Researcher: An aspartate stands out at this site, sitting on a strand just past a loop, with helices nearby. The target is a nuclear transport factor 2 family protein from Gammaproteobacteria, and the binder is an antibody Fv.

The target sequence: MTQWLENATQFFHECESAKGWDQCKQYVAPNAVFECQSGTYADVHTIEGYATKIAEVYHAVFRDGTDYVLEEVTHNEKGTIGFFGTSIIKHTGPGGPVAPNGNVAKSHFAYFLSPDENGKVARMIKVYDEAQTRSQLGWPAK

The starting Fv: VH: QVQLQQSGAELVRPGTSVKVSCKASGYSINGLFMEWIKQRPGQGLEWIGVIDLVDNDANYNEKFRVKATLTADKSSSTAYMQLSSLTSDDSAVYFCARRHFEYWGQGTLVTVSA VL: DIVMTQAAPSVPVTPGESVSISCRSSKSLLDSGVIDELFWFLQRPGQSPQVLIYRYKNRASGVPDRFSGSGSGTAFTLRISRVEAEDVGVYYCMQGLQLPITFGSGTRLEIK

Computed backbone of the complex, before any changes:
Amino acid sequence: MTQWLENATQFFHECESAKGWDQCKQYVAPNAVFECQSGTYADVHTIEGYATKIAEVYHAVFRDGTDYVLEEVTHNEKGTIGFFGTSIIKHTGPGGPVAPNGNVAKSHFAYFLSPDENGKVARMIKVYDEAQTRSQLGWPAK
Amino acid sequence: QVQLQQSGAELVRPGTSVKVSCKASGYSINGLFMEWIKQRPGQGLEWIGVIDLVDNDANYNEKFRVKATLTADKSSSTAYMQLSSLTSDDSAVYFCARRHFEYWGQGTLVTVSA
Amino acid sequence: DIVMTQAAPSVPVTPGESVSISCRSSKSLLDSGVIDELFWFLQRPGQSPQVLIYRYKNRASGVPDRFSGSGSGTAFTLRISRVEAEDVGVYYCMQGLQLPITFGSGTRLEIK
């Protein structure tokens, strides 16, 4: 339990700091799955895909304008760990649906991570309000 | 690579104020908060506070709440710390740092001399 | 406020040998039952502090594997194996669990 919880927490911080898949892979099971109901992540089904995508987006579209605040961490006896916090992103670079406009979105997120038998991250579910995030950035609705 | 460039050394008189700047340049992650730290000569590190560069909202160590005022300029990615009613106890090197302390400025020496 | 205590103000070491630096906190640094929010920094003479270890055991980018962090709760150790001349400086622990952020008083590493 303790080793899994430490591994999951390290993965969370490395991934959300946009350090990329090469820094995150040590924490992650082979073929680990990612689920999120947003249109932004419609084509993303693995943790590798998610970690790669947020690193690319944060370094391009939200360059110099990303942060997060972790507000709550909880876990159950089955090993599922939940992270709740606030994402902070500023549209400073190219690659979004509009020209960089300096708008900021502060929005809540929740992550749920589940282990494999070796204490590696095997499944991630992300929940956030995509419509609110896009609205705050001044981006067209999806 | 991120760089935090601080304003130059200050030699000031007791009872006056000084304003230190910290400008972020280069590519970086976690760049929306700035920490401030004090180090007197030959002594350890003291946390002054942190400022949200977006909302210009600060949290202070209570020890410094009256002494220090943290502000930020959104357009230039620059954080400021003003120290007021200076005394010899305020003579120190002052550092800015990114949240999580991965990147530090070079330090600004403030010397308060009668 | 959480008080961070480094009992040894200095530790001497012979180059090539190993050394351990201790840090204690007045309150458990275990965040939400998951991970200890303890950090280690090195400040070389005339330089800004440099993070070595974050969240008690994780080496920061570019830090050699001869640096390792361990401990839990209120007692933490930084170990430096095969000490080199470039390791000279003051080592600080810091807690990141709650505001105000607080540092230990520092431990100076001295080469014999």
């Amino acid at each position: 339990m303790t080793q899994w919880l430490e591994n999951a927490t390290q993965f969370f911080h490395e991934c959300e700091s946009a350090k990329g898949w090469d820094q995150c892979k040590q924490y992650v099971a082979p073929n680990a799955v990612f689920e999120c109901q947003s249109g932004t992540y419609a084509d993303v089904h693995t943790i590798e895909g998610y970690a790669t995508k947020i690193a690319e987006v944060y370094h391009a579209v939200f360059r110099d304008g990303t942060d997060y605040v972790l507000e709550e961490v909880t876990h159950n006896e089955k090993g599922t760990i939940g992270f709740f916090g606030t994402s902070i992103i500023k549209h400073t670079g190219p690659g979004g649906p509009v020209a960089p406009n300096g708008n900021v979105a502060k929005s809540h997120f929740a992550y749920f991570l589940s282990p494999d038998e070796n204490g590696k991250v095997a499944r991630m579910i992300k929940v956030y309000d995509e419509a609110q995030t896009r609205s705050q950035l001044g981006w067209p609705a999806k | 690579q991120v760089q935090l460039q601080q304003s130059g050394a200050e030699l000031v008189r007791p009872g006056t104020s000084v304003k230190v700047s910290c400008k972020a340049s280069g590519y970086s992650i976690n760049g929306l908060f700035m920490e401030w730290i004090k180090q007197r000569p030959g002594q350890g590190l003291e946390w002054i506070g942190v400022i949200d560069l977006v909302d210009n909202d600060a949290n202070y160590n209570e020890k410094f709440r009256v002494k220090a005022t943290l502000t930020a300029d959104k357009s230039s990615s620059t954080a400021y710390m003003q120290l007021s009613s200076l005394t010899s106890d305020d003579s120190a090197v002052y550092f800015c740092a990114r949240r999580h302390f991965e990147y530090w400025g070079q330090g600004t020496l403030v010397t308060v001399s009668a | 406020d959480i008080v961070m205590t480094q009992a040894a103000p200095s530790v001497p070491v012979t180059p090539g040998e190993s050394v351990s630096i201790s840090c204690r906190s007045s309150k458990s640094l275990l965040d939400s039952g998951v991970i200890d929010e303890l950090f280690w920094f090195l400040q070389r003479p005339g330089q800004s502090p440099q993070v070595l270890i974050y969240r008690y055991k994780n080496r920061a980018s570019g830090v050699p594997d001869r640096f390792s962090g361990s401990g839990s709760g209120t007692a933490f150790t930084l170990r430096i194996s095969r000490v080199e001349a470039e390791d000279v400086g003051v080592y600080y622990c810091m807690q990141g669990l709650q505001l105000p952020i607080t540092f230990g008083s520092g431990t100076r590493l001295e080469i014999k």

Modeller: That aspartate is target D67. Binder residues carry HC or LC for the heavy or light chain, and numbering runs sequentially along each chain, not by an antibody scheme. Every structure and binding outcome here is computed, and none is measured.

Researcher: What does LC D31I do to the starting design?

Modeller: It is predicted to improve binding greatly. The starting Fv has no reliable placement on the target, so there are no old contacts to compare. In the mutant, LC I31 in CDR-L1 rests against target V73. A valine on a strand offers nothing to a carboxylate, so a nonpolar partner plausibly suits it better. This mutant becomes the parent, the design on which further mutations are made.

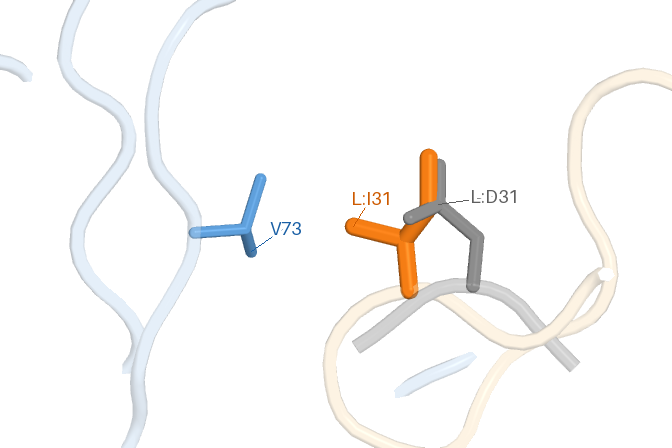
LC D31I beside target V73, with the old side chain in gray, the new one in orange and the target in blue. These views use one predicted model apiece and draw its polar contacts as dashes; the description keeps to bonds found in a majority of the models.

Researcher: And HC I29F + D52L?

Modeller: The pair is predicted to strengthen binding, and both mutations carry forward. In CDR-H1, HC I29 lies against target S17, A18 and Y58; the larger phenylalanine keeps those and reaches H59 and R63 too. In CDR-H2, HC D52L trades a salt bridge with target K106 for nonpolar contact with target I88. Hydrogen bonds also appear from HC Y27 to target H59 and from the HC L32 backbone to target D67. Broader packing may explain the gain, but neither mutation can take the credit alone.

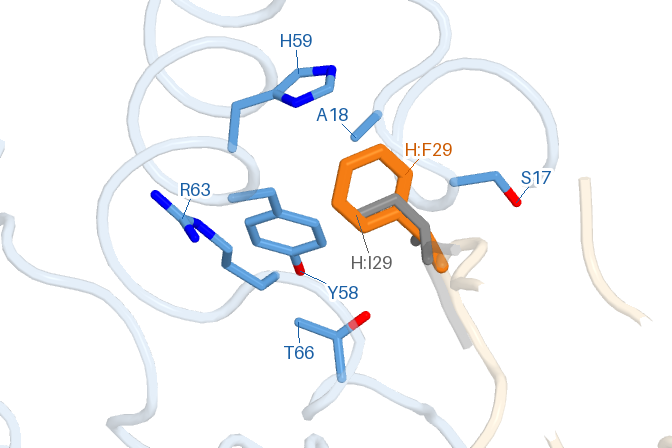
HC I29F among target S17, A18, Y58, H59, R63 and T66.

Researcher: Further along CDR-H1, what about HC N30K + G31A?

Modeller: That mutant underperforms badly in silico. In the parent, HC N30 hydrogen-bonds to target S17 and lies against D67 and Y68. HC N30 and G31 both pair backbone to backbone with target T66, and the glycine backbone also bonds to target D67. The mutant cannot be placed with confidence. Such a close approach may leave little room for a long lysine or an added methyl group. The parent stays.

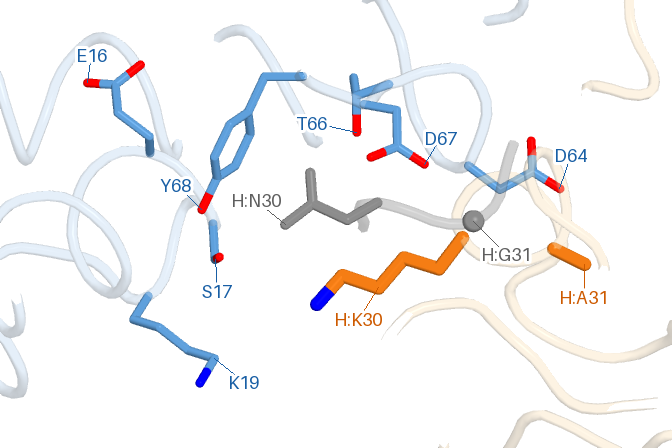
HC N30K + G31A laid onto the parent's pose, near target E16, S17, T66, D67 and Y68.

Researcher: How does HC Y27F + L52G fare?

Modeller: It is predicted to be very harmful and is dropped. HC Y27 hydrogen-bonds to target H59 while leaning on R63 and D64, and HC L52 covers target I88. Phenylalanine lacks the tyrosine hydroxyl, and glycine removes the leucine side chain entirely. No dependable pose remains, and either loss could be responsible.

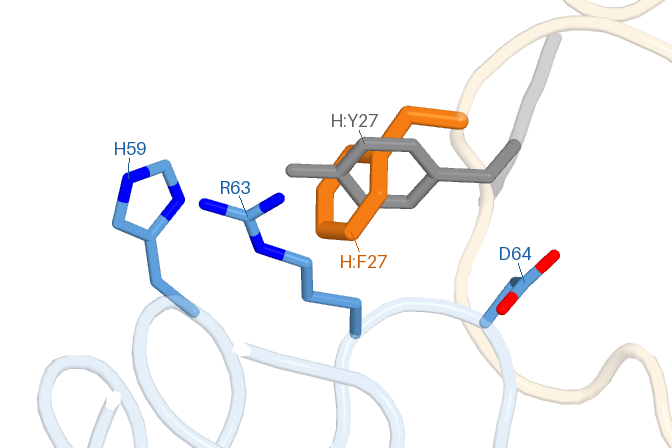
HC Y27F with target H59, R63 and D64.

Researcher: What happens with a mutation in each chain, HC R99M + LC S32E?

Modeller: Together they are predicted to weaken binding sharply, so neither is kept. The parent's HC R99, in CDR-H3, forms a salt bridge with target D67 and bonds to the backbone of target Y68. LC S32 fits against target V73 and T74 and hydrogen-bonds to H75. The mutant's placement is uncertain. Methionine cannot form the salt bridge, and glutamate may be too long for the serine's position, but the effects are not separated.

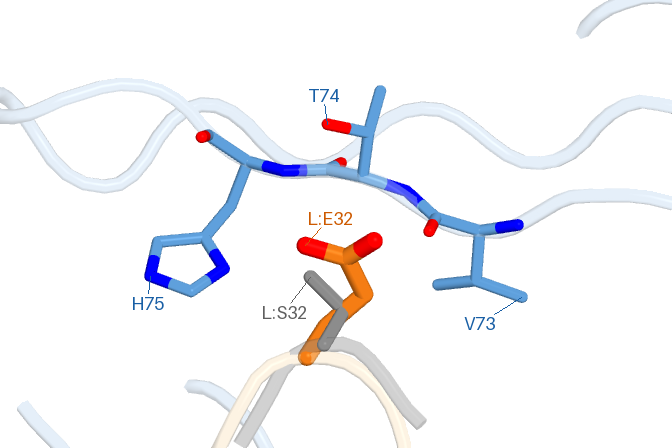
LC S32E laid onto the parent's pose, beside target V73, T74 and H75.

Researcher: And HC S28K + LC V34Y?

Modeller: This mutant underperforms the parent by a wide margin in silico and is set aside. HC S28 only grazes target D64, whereas LC V34 in CDR-L1 sits against the target helix at L5 and E6. No convincing complex emerges for the mutant. Tyrosine might crowd that helix, though the lysine could also contribute.

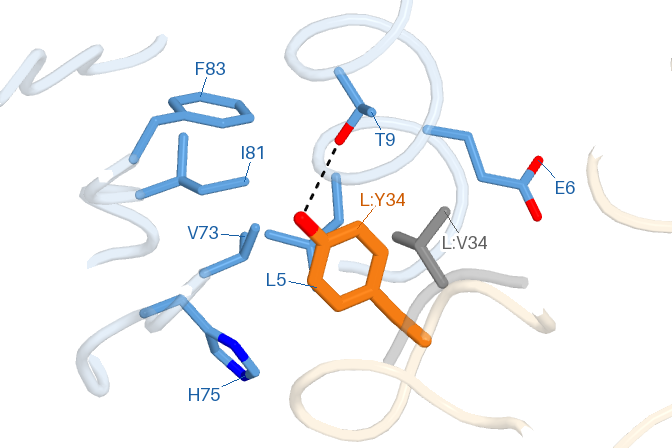
LC V34Y among target L5, E6, T9, V73, H75, I81 and F83.

Researcher: What about HC G31R alone?

Modeller: It is predicted to impair binding severely, and the glycine stays. The parent's backbone bonds from this position to target T66 and D67 give way to an unresolved pose. Here the effect belongs to one position. The likely reading is that glycine, through its small size or backbone freedom, lets the loop lie against the target strand.

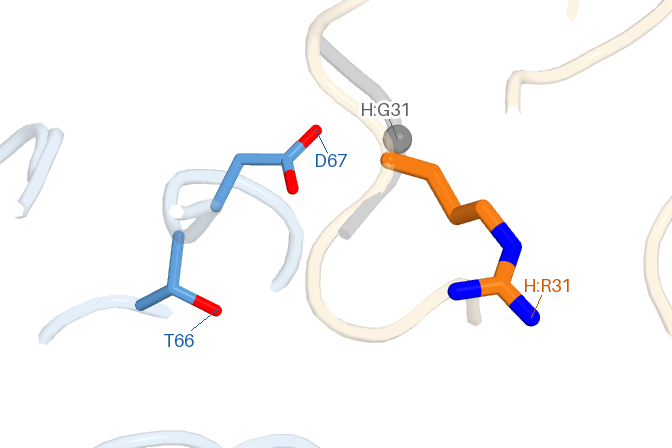
HC G31R next to target T66 and D67.

Researcher: And LC V34W alone?

Modeller: Tryptophan is predicted to be very harmful there, so the parent stands. Valine fits against target L5 and E6, while the mutant finds no reliable placement. This suggests limited room for a large ring, which would also fit the mutant containing LC V34Y.

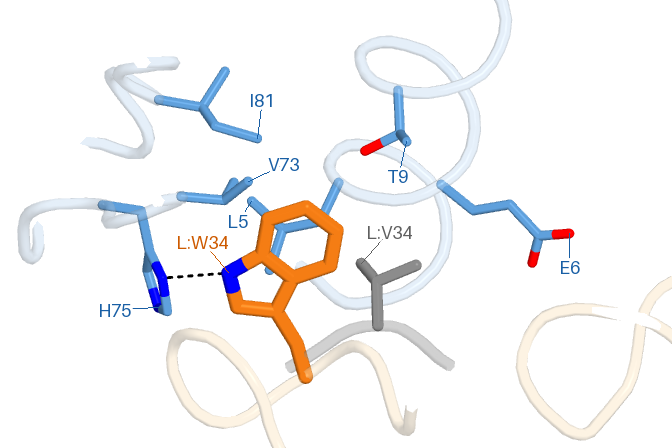
LC V34W among target L5, E6, T9, V73, H75 and I81.

Researcher: What comes of LC G33P + K57E?

Modeller: They are predicted to weaken binding greatly and are not carried forward. LC G33 only brushes target T2 and H75, while LC K57 in CDR-L2 forms a salt bridge with target E6. The mutant has no trustworthy pose. Proline could distort CDR-L1, and glutamate would put like charges together, but this pair cannot tell those explanations apart.

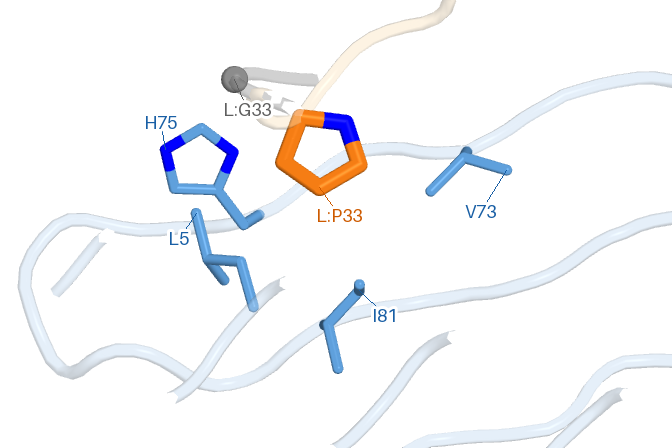
LC G33P near target L5, V73, H75 and I81.

Researcher: Also in CDR-L2, how does LC R55Y do?

Modeller: It underperforms heavily in silico, and the arginine is retained. LC R55 hydrogen-bonds to target Q10 and lies against H13, whereas tyrosine makes no consistent contact. LC V34 also shifts, losing target E6 and gaining V73. Arginine's flexible reach and hydrogen-bond donors seem to suit this helix face better than a rigid ring does.

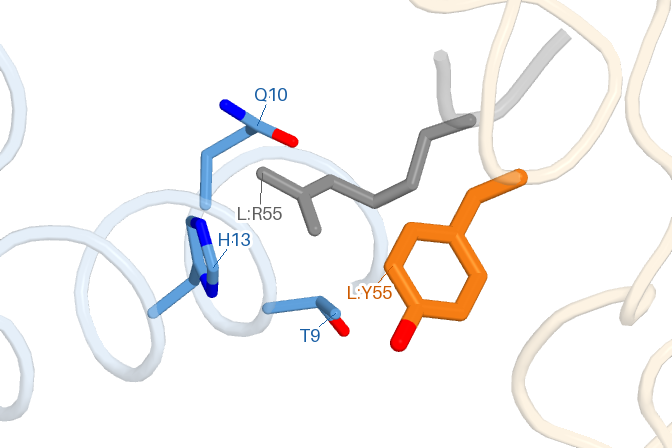
LC R55Y with target T9, Q10 and H13.

Researcher: What about HC G31M + LC V34A?

Modeller: That combination is predicted to impair binding greatly, leaving the parent in place. It alters the glycine bonded to target T66 and D67 and shortens the valine resting on target L5 and E6, and no clear pose results. Methionine fits the pattern of the other HC G31 replacements, so the effect of LC V34A by itself remains unknown.

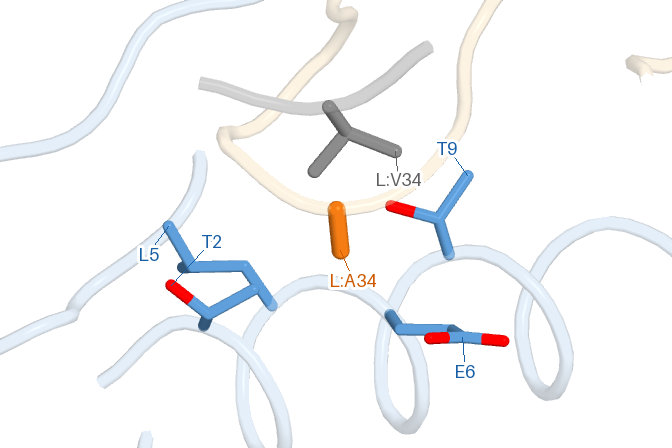
LC V34A beside target T2, L5, E6 and T9.

Researcher: And LC R55L?

Modeller: Leucine is predicted to be strongly harmful and is not adopted. It only skims target T9, Q10 and H13, where arginine has a hydrogen bond and firmer contact. LC N58 picks up a bond to target Q10, but HC F29 loses target R63. Taken with tyrosine, this suggests that bulk alone cannot replace arginine's length and charged tip.

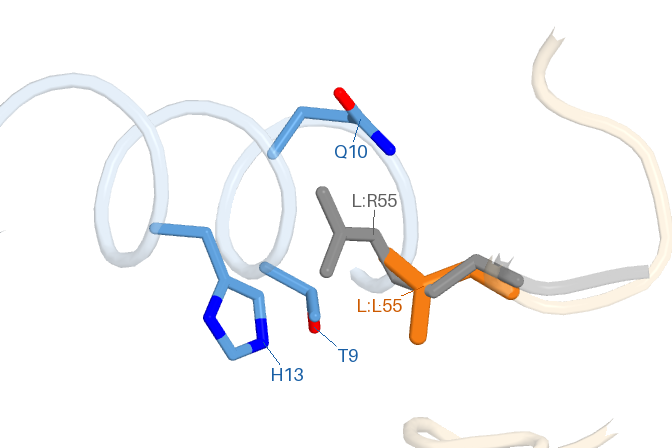
LC R55L with target T9, Q10 and H13.

Researcher: What does HC H100R + LC I101A do?

Modeller: It outperforms the parent in silico, and both mutations are kept. HC H100 in CDR-H3 has no consistent target contact, but arginine there forms a salt bridge with target D67. HC N30 also gains a hydrogen bond to target T66. LC position 101, in CDR-L3, makes no lasting contact as either residue. The salt bridge is a plausible cause, although no mutant tests it separately.

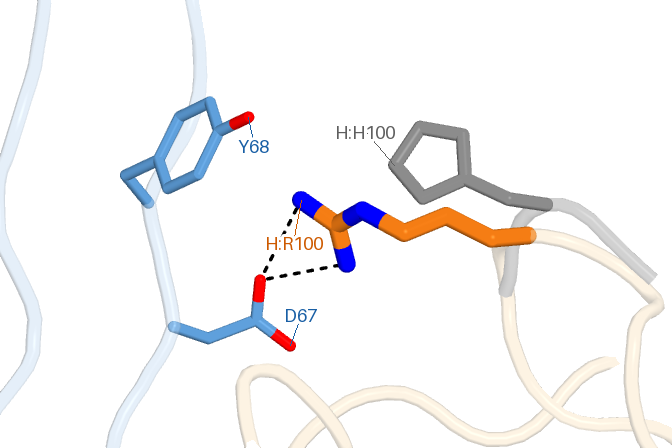
HC H100R with target D67 and Y68.

Researcher: On that parent, what about LC K57E alone?

Modeller: It is predicted to weaken binding drastically, so the lysine stays. The parent has the salt bridge to target E6, and the mutant cannot be placed reliably. Charge reversal is enough by itself here, probably because attraction becomes repulsion. Whether LC G33P is tolerated remains open.

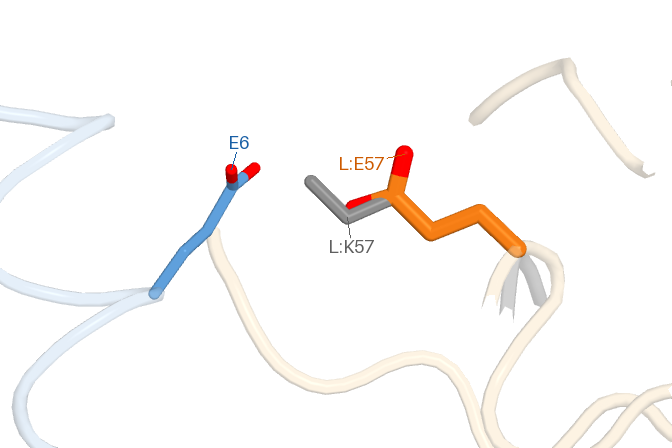
LC K57E beside target E6.

Researcher: Which design comes out best overall?

Modeller: The one carrying HC I29F + D52L + H100R and LC D31I + I101A. It far outperforms the start in silico, and its interface is predicted with confidence.

Its sequence: VH: QVQLQQSGAELVRPGTSVKVSCKASGYSFNGLFMEWIKQRPGQGLEWIGVILLVDNDANYNEKFRVKATLTADKSSSTAYMQLSSLTSDDSAVYFCARRRFEYWGQGTLVTVSA VL: DIVMTQAAPSVPVTPGESVSISCRSSKSLLISGVIDELFWFLQRPGQSPQVLIYRYKNRASGVPDRFSGSGSGTAFTLRISRVEAEDVGVYYCMQGLQLPATFGSGTRLEIK

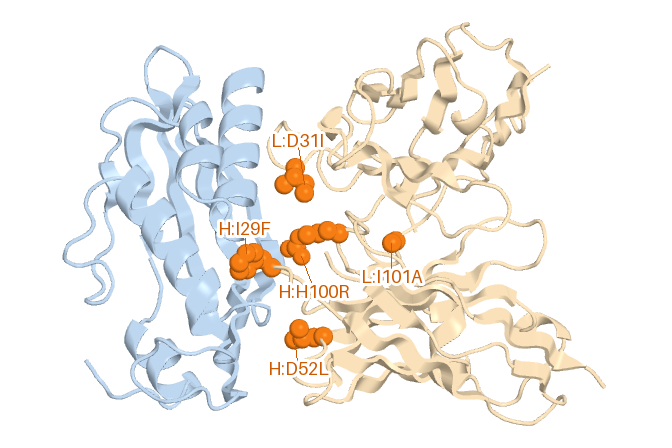
The whole final complex, with the target in pale blue, the binder in pale orange and the side chains that differ from the start as orange spheres.

Researcher: So what does this target want from a binder?

Modeller: The predictions favor nonpolar side chains on the target's strands: LC I31 on V73, HC L32, F33 and L52 around I88, and HC V54 on V104. Of these, only LC I31 is supported by a single mutation. The favored design also sets aromatic HC Y27 and F29 against target H59 and R63, with HC N30 and G31 paired to the backbone of target T66.

Around that packing, they favor complementary charges and hydrogen bonds. Target D67 takes a CDR-H3 arginine, HC R99 in an earlier parent and HC R100 in the final design. LC K57 meets target E6, LC R55 meets target Q10 and H13, HC D55 meets target K106, and the small, polar LC S32 meets target H75.

They argue most directly against an acid at LC 31 or 57, arginine in place of HC G31, tryptophan at LC 34, and tyrosine or leucine in place of LC R55. The other unfavorable mutations appear only in pairs, so their individual costs are uncertain.